# Mutational analysis of a minibinder against a bacterial dienelactone hydrolase

Target sequence: MKKFDIDIPLTSVILKGDLVIPKNATGIVVFSHGSGSSRFSTRNRMVAELIQKQNIGTLLFDLLTEKEDQVYENRFNIDLLVSRLIETTEWLIEYDEVKGLPIGYFGASTGAASALRAAAYFGDTIKAVVSRGGRPDLALSALHQVTAPTLLLVGGMDVPVIEMNKTAFDELHCEKEMKIVPGATHLFEEPGKLLEVADLAINWYKRHLVT

Starting binder sequence: MKRHRRGGAIAYSLRVPVELELPDGERRIVASVDLFGMRDGRILALIQPDERFLDEMKRRFPPRERARVRRELERIAERLKRAFERAVRRLRRR

Structure prediction before any mutation:
Amino acid sequence: MKKFDIDIPLTSVILKGDLVIPKNATGIVVFSHGSGSSRFSTRNRMVAELIQKQNIGTLLFDLLTEKEDQVYENRFNIDLLVSRLIETTEWLIEYDEVKGLPIGYFGASTGAASALRAAAYFGDTIKAVVSRGGRPDLALSALHQVTAPTLLLVGGMDVPVIEMNKTAFDELHCEKEMKIVPGATHLFEEPGKLLEVADLAINWYKRHLVT
Amino acid sequence: MKRHRRGGAIAYSLRVPVELELPDGERRIVASVDLFGMRDGRILALIQPDERFLDEMKRRFPPRERARVRRELERIAERLKRAFERAVRRLRRR
Repeated sequence: MKKFDIDIPLTSVILKGDLVIPKNATGIVVFSHGSGSSRFSTRNRMVAELIQKQNIGTLLFDLLTEKEDQVYENRFNIDLLVSRLIETTEWLIEYDEVKGLPIGYFGASTGAASALRAAAYFGDTIKAVVSRGGRPDLALSALHQVTAPTLLLVGGMDVPVIEMNKTAFDELHCEKEMKIVPGATHLFEEPGKLLEVADLAINWYKRHLVT
Repeated sequence: MKRHRRGGAIAYSLRVPVELELPDGERRIVASVDLFGMRDGRILALIQPDERFLDEMKRRFPPRERARVRRELERIAERLKRAFERAVRRLRRR
């Protein structure tokens, strides 16, 4: 298993990332973190480690530079965040260590909107999307363009988010599933709930993250 | 406040950043509250905590202090929800 602390050179900025590539990686999942989060998210790192054990690589990266993240409004500037995920994905496609691997997205909370908009932009290049406690309603106008098979995971106690995800589910035209994780809240902090998220995500990637 | 075009279940939305005083006396934005006026008449509120803040709270403060902060966020969200509901009713005027 190869682990890299990487600089991701984009047009205007350099973003920081943690890239992990299992020896016989069959694909790579790019994480789109939520507002006020980073490549160091404990929740995203737990999910990523479980994905890696299934011979799937992961990229956790910062959507914003440290300076940009200090400006509160940037954390909710969805257009900016989408552009950062798109540019990072374009860079990753050509990165020698992962070239040719099928690419999927994992989006957390507001990061799910960025992932879905980027998936709409890339068409069939993105092979799967998983949203954890996400806000796919923030990508509503783009959802009909998403071709990647999409899994929406929502906590059963997270009533407003259930409604937002139902709305988004109806607008998706791709292969899609919505699953409620009973007893979970928005962050899935309850015992075993983030593990359940990881298991569902892994099964989705094994089905769809194919060449 | 945003008014949404037809094509989804949300008619109105508003995001409100929430600043709190932490147990150590520091004040900062710790969350946002997203408010939604649904086309079917429901008013919904979603608290979106800053994830780094939540991780810091777990490292630095005991569960009782963390719960106190959570309850304060919930109280603020409920007040915002009621104010937002009044504003939406005014926009829908009968």

All structures and binding effects described here came from computation, not from measurement.

## 1. A9I

The first round mutated Ala9, a binder loop residue that only grazed target Thr167. In the predictions, A9I made no real difference to binding, and the starting design remained the current lead. Ile9 packed against Thr167, but neighbouring Ile10 lost its contact with target Met164, so one contact may simply have replaced another.

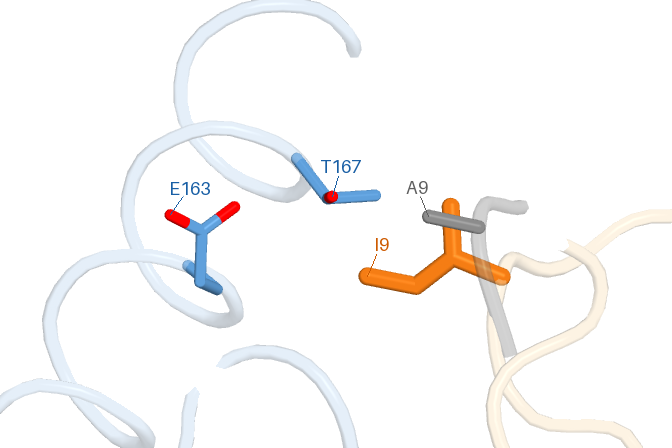
Close-up of A9I near target Glu163 and Thr167, with the old side chain in gray, the new one in orange and target residues in blue. Each close-up shows one of several predicted models, with close polar atoms joined by dashes; the text goes by what most predictions agree on, which may be fewer bonds.

## 2. M38I and E51N

Binder Met38, on strand 3, packed against target Met164. Glu51, in helix 1, formed a salt bridge with target Arg43, hydrogen bonds with Ser37 and Ser41, and a backbone hydrogen bond with Gly36. With M38I and E51N, the binder was predicted to hold the target far more loosely, and both were discarded. Ile38 made no stable contact, while Asn51 kept only packing on Ser37 and a hydrogen bond to Arg43. A shorter, neutral side chain probably could not sustain the glutamate's network, although either mutation may have contributed.

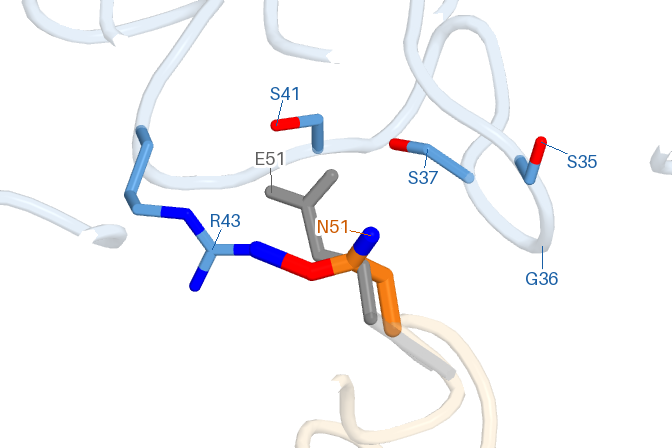
E51N with target Gly36, Ser37, Ser41 and Arg43.

## 3. R42N

Binder Arg42, on strand 4, lay against target Glu163 and formed a salt bridge with it. The R42N variant underperformed the current lead in predicted binding and was dropped. Asn42 scarcely reached Glu163. New polar contacts elsewhere did not compensate, suggesting that this position benefited from arginine's length and positive charge.

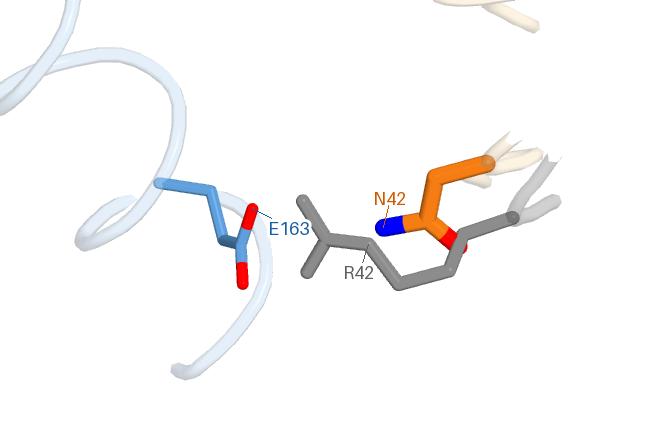
R42N with target Glu163.

## 4. R42P and E51Q

This round mutated two binder residues that formed salt bridges, Arg42 with target Glu163 and Glu51 with target Arg43. Relative to the current lead, R42P with E51Q was expected to bind far worse, and the pair was rejected. Pro42 had no lasting contact, and proline generally fits poorly within a strand. Gln51 still hydrogen-bonded to Arg43 but lost the hydrogen bonds to target Gly36, Ser37 and Ser41. Removing both charge pairs plausibly explained the size of the loss.

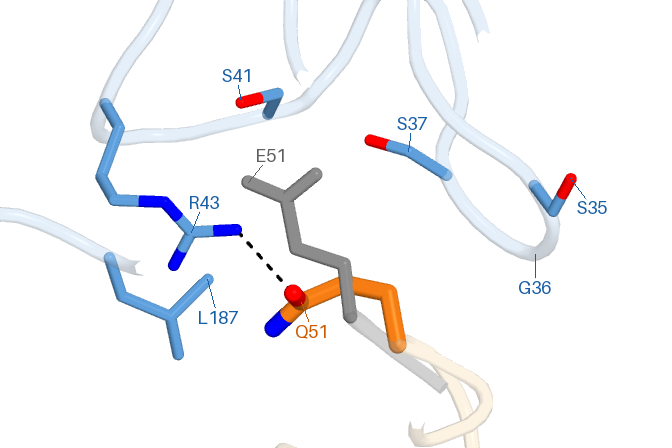
E51Q with target Gly36, Ser37, Ser41 and Arg43.

## 5. E51L and R52Q

Binder Glu51 bridged to target Arg43. Its helix neighbour Arg52 contacted target Gly36 and Ser37 and paired with Asp69, but sat close to the like-charged Arg75. Taken together, E51L and R52Q were a loss for predicted binding and were not kept. Leu51 packed against target Gly34, Ser37 and Leu187, while Gln52 kept its backbone bond to Gly36 and hydrogen-bonded to Arg75. Hydrophobic packing at position 51 apparently did not replace the polar network, though the loss of the Asp69 pairing may also have mattered.

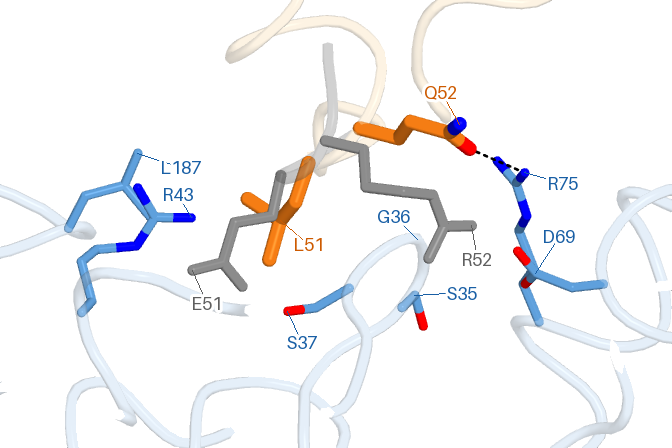
E51L and R52Q with target Gly36, Ser37, Arg43, Asp69, Arg75 and Leu187.

## 6. D50N and K58Y

Binder Asp50, in the loop before helix 1, packed on target Gly36 and formed a salt bridge with Arg75. Lys58, within the helix, paired with target Glu189 but lay near Arg43. The binder carrying D50N and K58Y was predicted to bind more weakly, so the current lead stood. Asn50 retained only the Gly36 contact, and Tyr58 hydrogen-bonded to Glu189. Both salt bridges had gone, and this round alone could not show which mattered more.

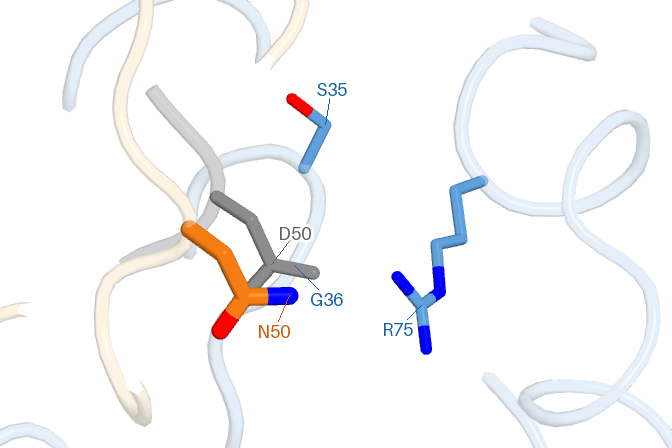
D50N with target Ser35, Gly36 and Arg75.

## 7. R15Y and M38I

Binder Arg15, on strand 2, packed against target Phe76 near the positive Arg135, and Met38 rested on target Met164. Modelled binding of the R15Y and M38I variant fell short of the current lead, and it was set aside. Tyr15 contacted target Leu138 instead of Phe76, Ile38 again found no stable partner, and binder Glu51 lost its bond to target Ser41. Any relief of charge repulsion was seemingly outweighed by these losses.

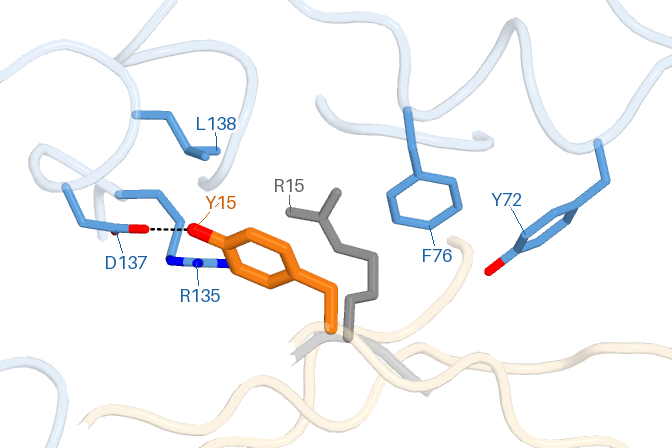
R15Y with target Phe76, Arg135 and Leu138.

## 8. R52M

Binder Arg52 lay along target Gly36 and Ser37, with its charge near both Asp69 and Arg75. Compared with the current lead, R52M was expected to bind better, and it was carried forward. Met52 kept the backbone bond to Gly36 and packed against Ser37 and target Phe40. The Asp69 salt bridge disappeared, but so did the repulsion from Arg75. A flexible, nonpolar side chain able to reach the aromatic ring probably suited this site better than a charged one.

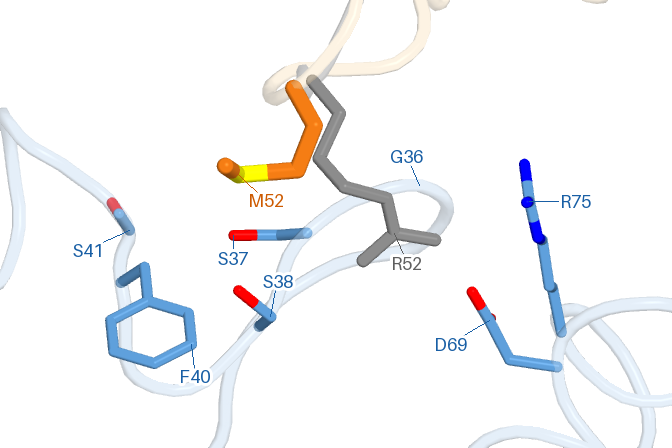
R52M with target Gly36, Ser37, Phe40, Asp69 and Arg75.

## 9. R15N and E51Y

In the current lead, binder Arg15 still rested on target Phe76, and Glu51 still engaged target Gly36, Ser37, Ser41 and Arg43. R15N with E51Y amounted to a large loss in predicted binding and was discarded. Asn15 made no persistent contact. Tyr51 packed against target Ser37, Ser109 and Leu187 and hydrogen-bonded to Ser109, while binder Met52 lost target Phe40. The bulky ring may have unsettled the start of the helix as well as removing the salt bridge.

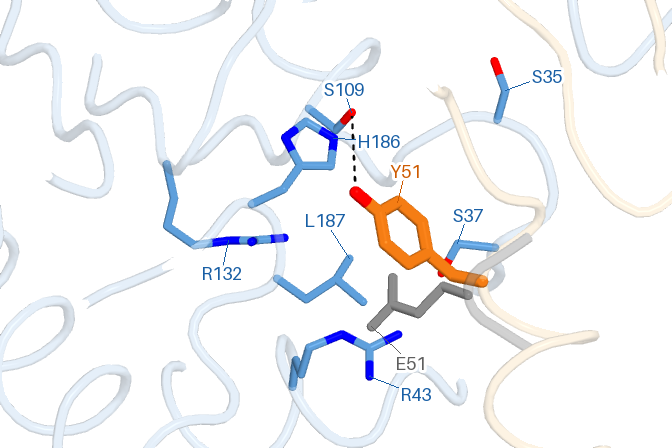
E51Y with target Ser37, Arg43, Ser109 and Leu187.

## 10. R15Q and E51S

The same binder positions, facing target Phe76 and Arg43 respectively, were next mutated to glutamine and serine. This combination was predicted to bind the target less tightly and was not adopted. Gln15 preserved the Phe76 packing. Ser51 kept the Gly36 backbone bond and hydrogen-bonded to Arg43, but neither it nor binder Asp55 now formed a salt bridge with that arginine. The missing charge pairs were the likelier cause.

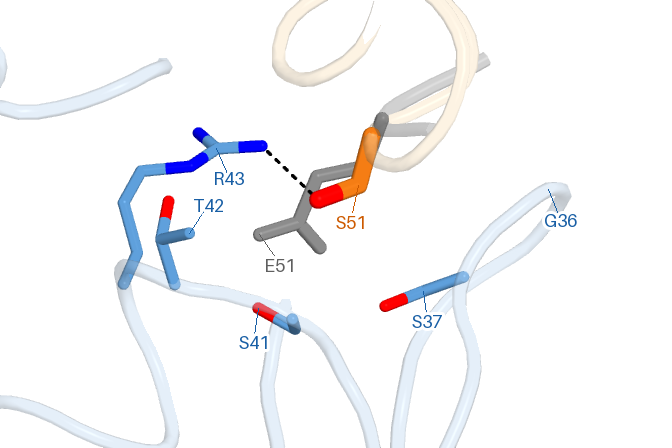
E51S with target Gly36, Ser37, Ser41 and Arg43.

## 11. D50E and D55E

Binder Asp50 paired with target Arg75, while Asp55, in helix 1, paired with target Arg43 and hydrogen-bonded to Thr42. Predicted binding of the D50E and D55E variant roughly matched the current lead, which was retained. Glu50 preserved its salt bridge. Glu55 kept Thr42 but lost the Arg43 bridge, and binder Met52 slipped off target Phe40. The longer acids appeared tolerable, perhaps because Glu51 still paired with Arg43.

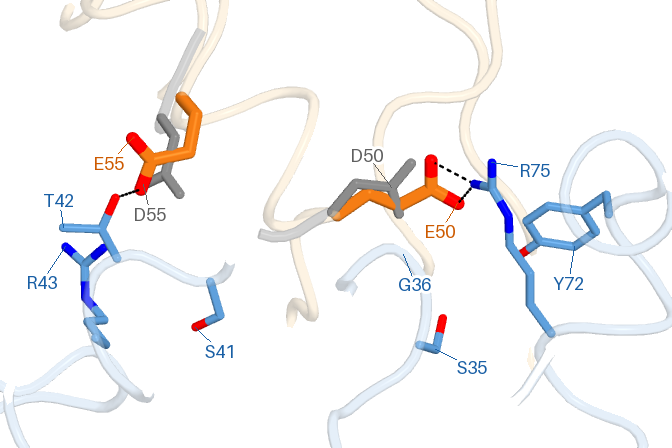
D50E and D55E with target Gly36, Thr42, Arg43 and Arg75.

## 12. A31G and A45P

Binder Ala31, on strand 3, hydrogen-bonded through its backbone to target Tyr72, and Ala45, on strand 4, only brushed target Pro160. Relative to the current lead, A31G with A45P was expected to bind better, and both mutations were kept. Gly31 and Pro45 made the same contacts as the alanines. Elsewhere, binder Met38 replaced Leu44 against target Glu163, and Asp55 gained a bond to the backbone of target Thr42. These small shifts did not clearly explain the gain.

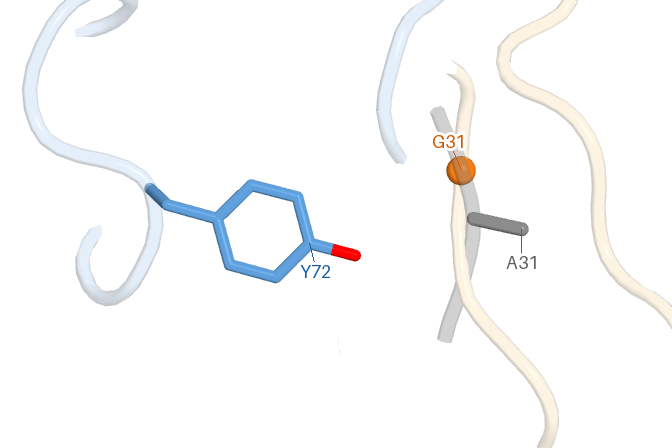
A31G with target Tyr72.

## 13. R15F and E51R

Binder Arg15 contacted target Phe76, and Glu51 remained paired with target Arg43. R15F with E51R proved a severe loss for predicted binding and was rejected. The complex could not be modelled reliably, so no new contacts could be assigned. Placing a positive charge opposite Arg43 was a plausible cause, but a contribution from Phe15 could not be excluded.

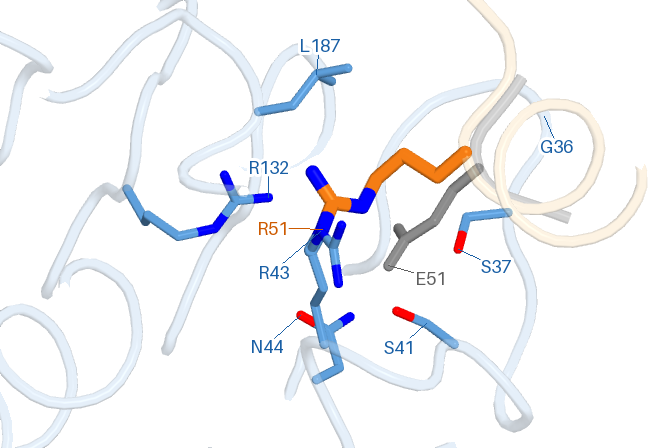
E51R with target Ser37, Ser41 and Arg43.

## 14. D34E and K58E

Binder Asp34, on strand 3, by now hardly touched target Arg135, while Lys58 paired with target Glu189 close to Arg43. With D34E and K58E, the binder was predicted to bind more tightly, and it became the current lead. Glu34 formed a salt bridge with Arg135, presumably helped by its extra methylene. Glu58 had no stable contact, giving up the Glu189 bridge but removing a positive charge near Arg43. Either mutation could have supplied the gain.

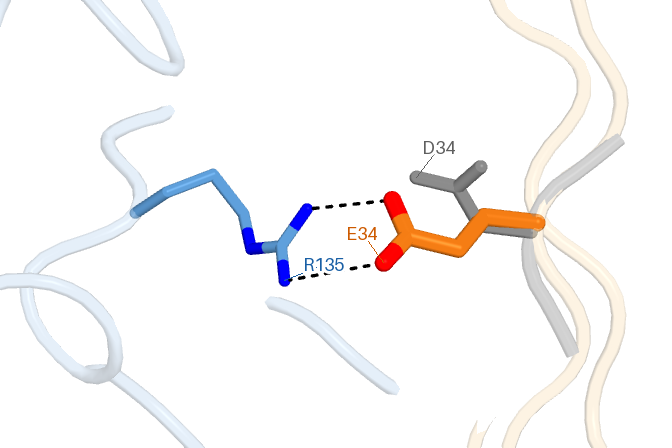
D34E with target Arg135.

## 15. D50N and L54Y

Binder Asp50 now hydrogen-bonded to target Tyr72 besides contacting Gly36 and Arg75. Leu54, in helix 1, only skirted target Arg43, Leu187 and Glu189. The D50N and L54Y variant trailed the current lead in predicted binding and was dropped. Asn50 kept only Gly36, and Tyr54 merely grazed Glu189. Together with rounds 6 and 11, this suggested that position 50 needed a negative charge, although D50N was never tested alone.

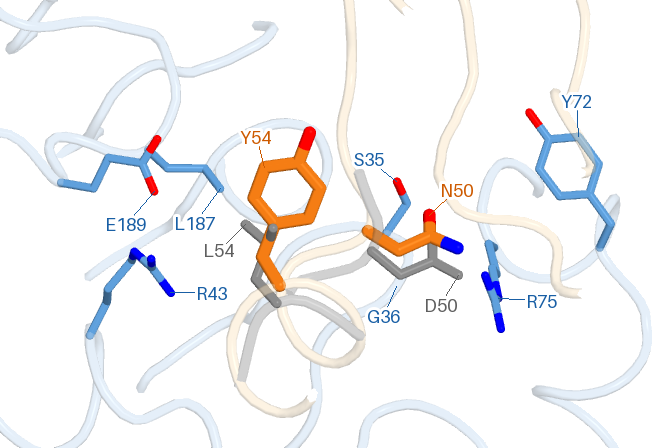
D50N and L54Y with target Gly36, Tyr72, Arg75 and Glu189.

## 16. P49L and E51R

Binder Pro49, at the end of strand 4, lightly touched target Leu187, and Glu51 held its network around target Ser37 and Arg43. Against the current lead, P49L with E51R was expected to bind far worse, and neither was kept. Leu49 made no stable contact. Arg51 paired with target Glu189 but lay against the like-charged Arg43, and the salt bridges from binder Asp55 to Arg43 and from binder Arg70 to Glu189 vanished. Charge reversal had probably disrupted the surrounding pairs.

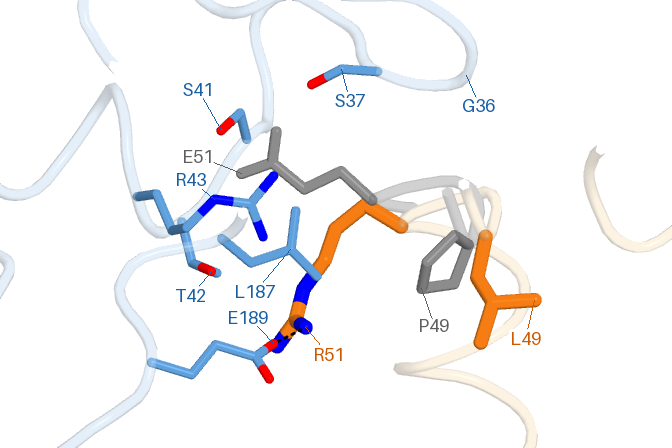
E51R and P49L with target Arg43, Leu187 and Glu189.

## The final design and what the target favored

The best design, from round 14, carried A31G, D34E, A45P, R52M and K58E. It was predicted to bind far better than the starting design, with a confidently modelled interface.

Final sequence: MKRHRRGGAIAYSLRVPVELELPDGERRIVGSVELFGMRDGRILPLIQPDEMFLDEMERRFPPRERARVRRELERIAERLKRAFERAVRRLRRR

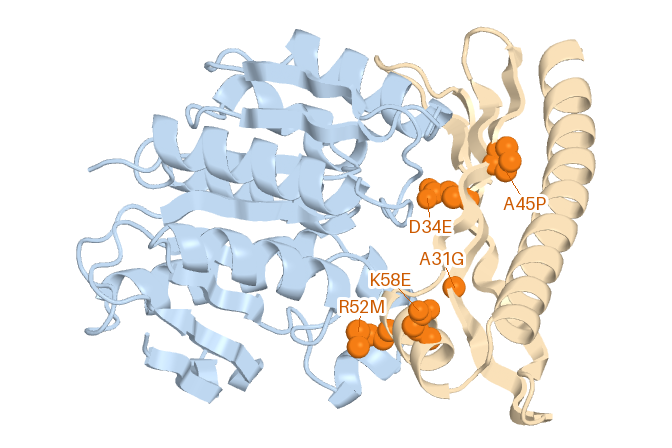
The final complex, with the target in pale blue, the binder in pale orange and side chains that differ from the start as orange spheres.

The predictions favored acidic binder residues facing the target's arginines: Glu51 and Asp55 at Arg43, either acid at position 50 for Arg75, and Glu34 at Arg135. Glu51 appeared central, since every variant replacing it lost predicted binding, although each carried a second mutation. Single mutations supported arginine at binder position 42, opposite target Glu163, and methionine at position 52, against target Phe40.

Packing completed the modelled interface. Binder Ile10, Phe36, Leu44 and Leu46 covered the target patch around Pro160, Val161 and Met164, with Met38 alongside at Glu163. Binder Pro17 and Ile29 met target Tyr72, and Arg15 met Phe76. The predictions argued against neutralizing binder positions 42, 50 or 51, against a positive charge at position 51 and, more tentatively, against shortening Met38 to isoleucine.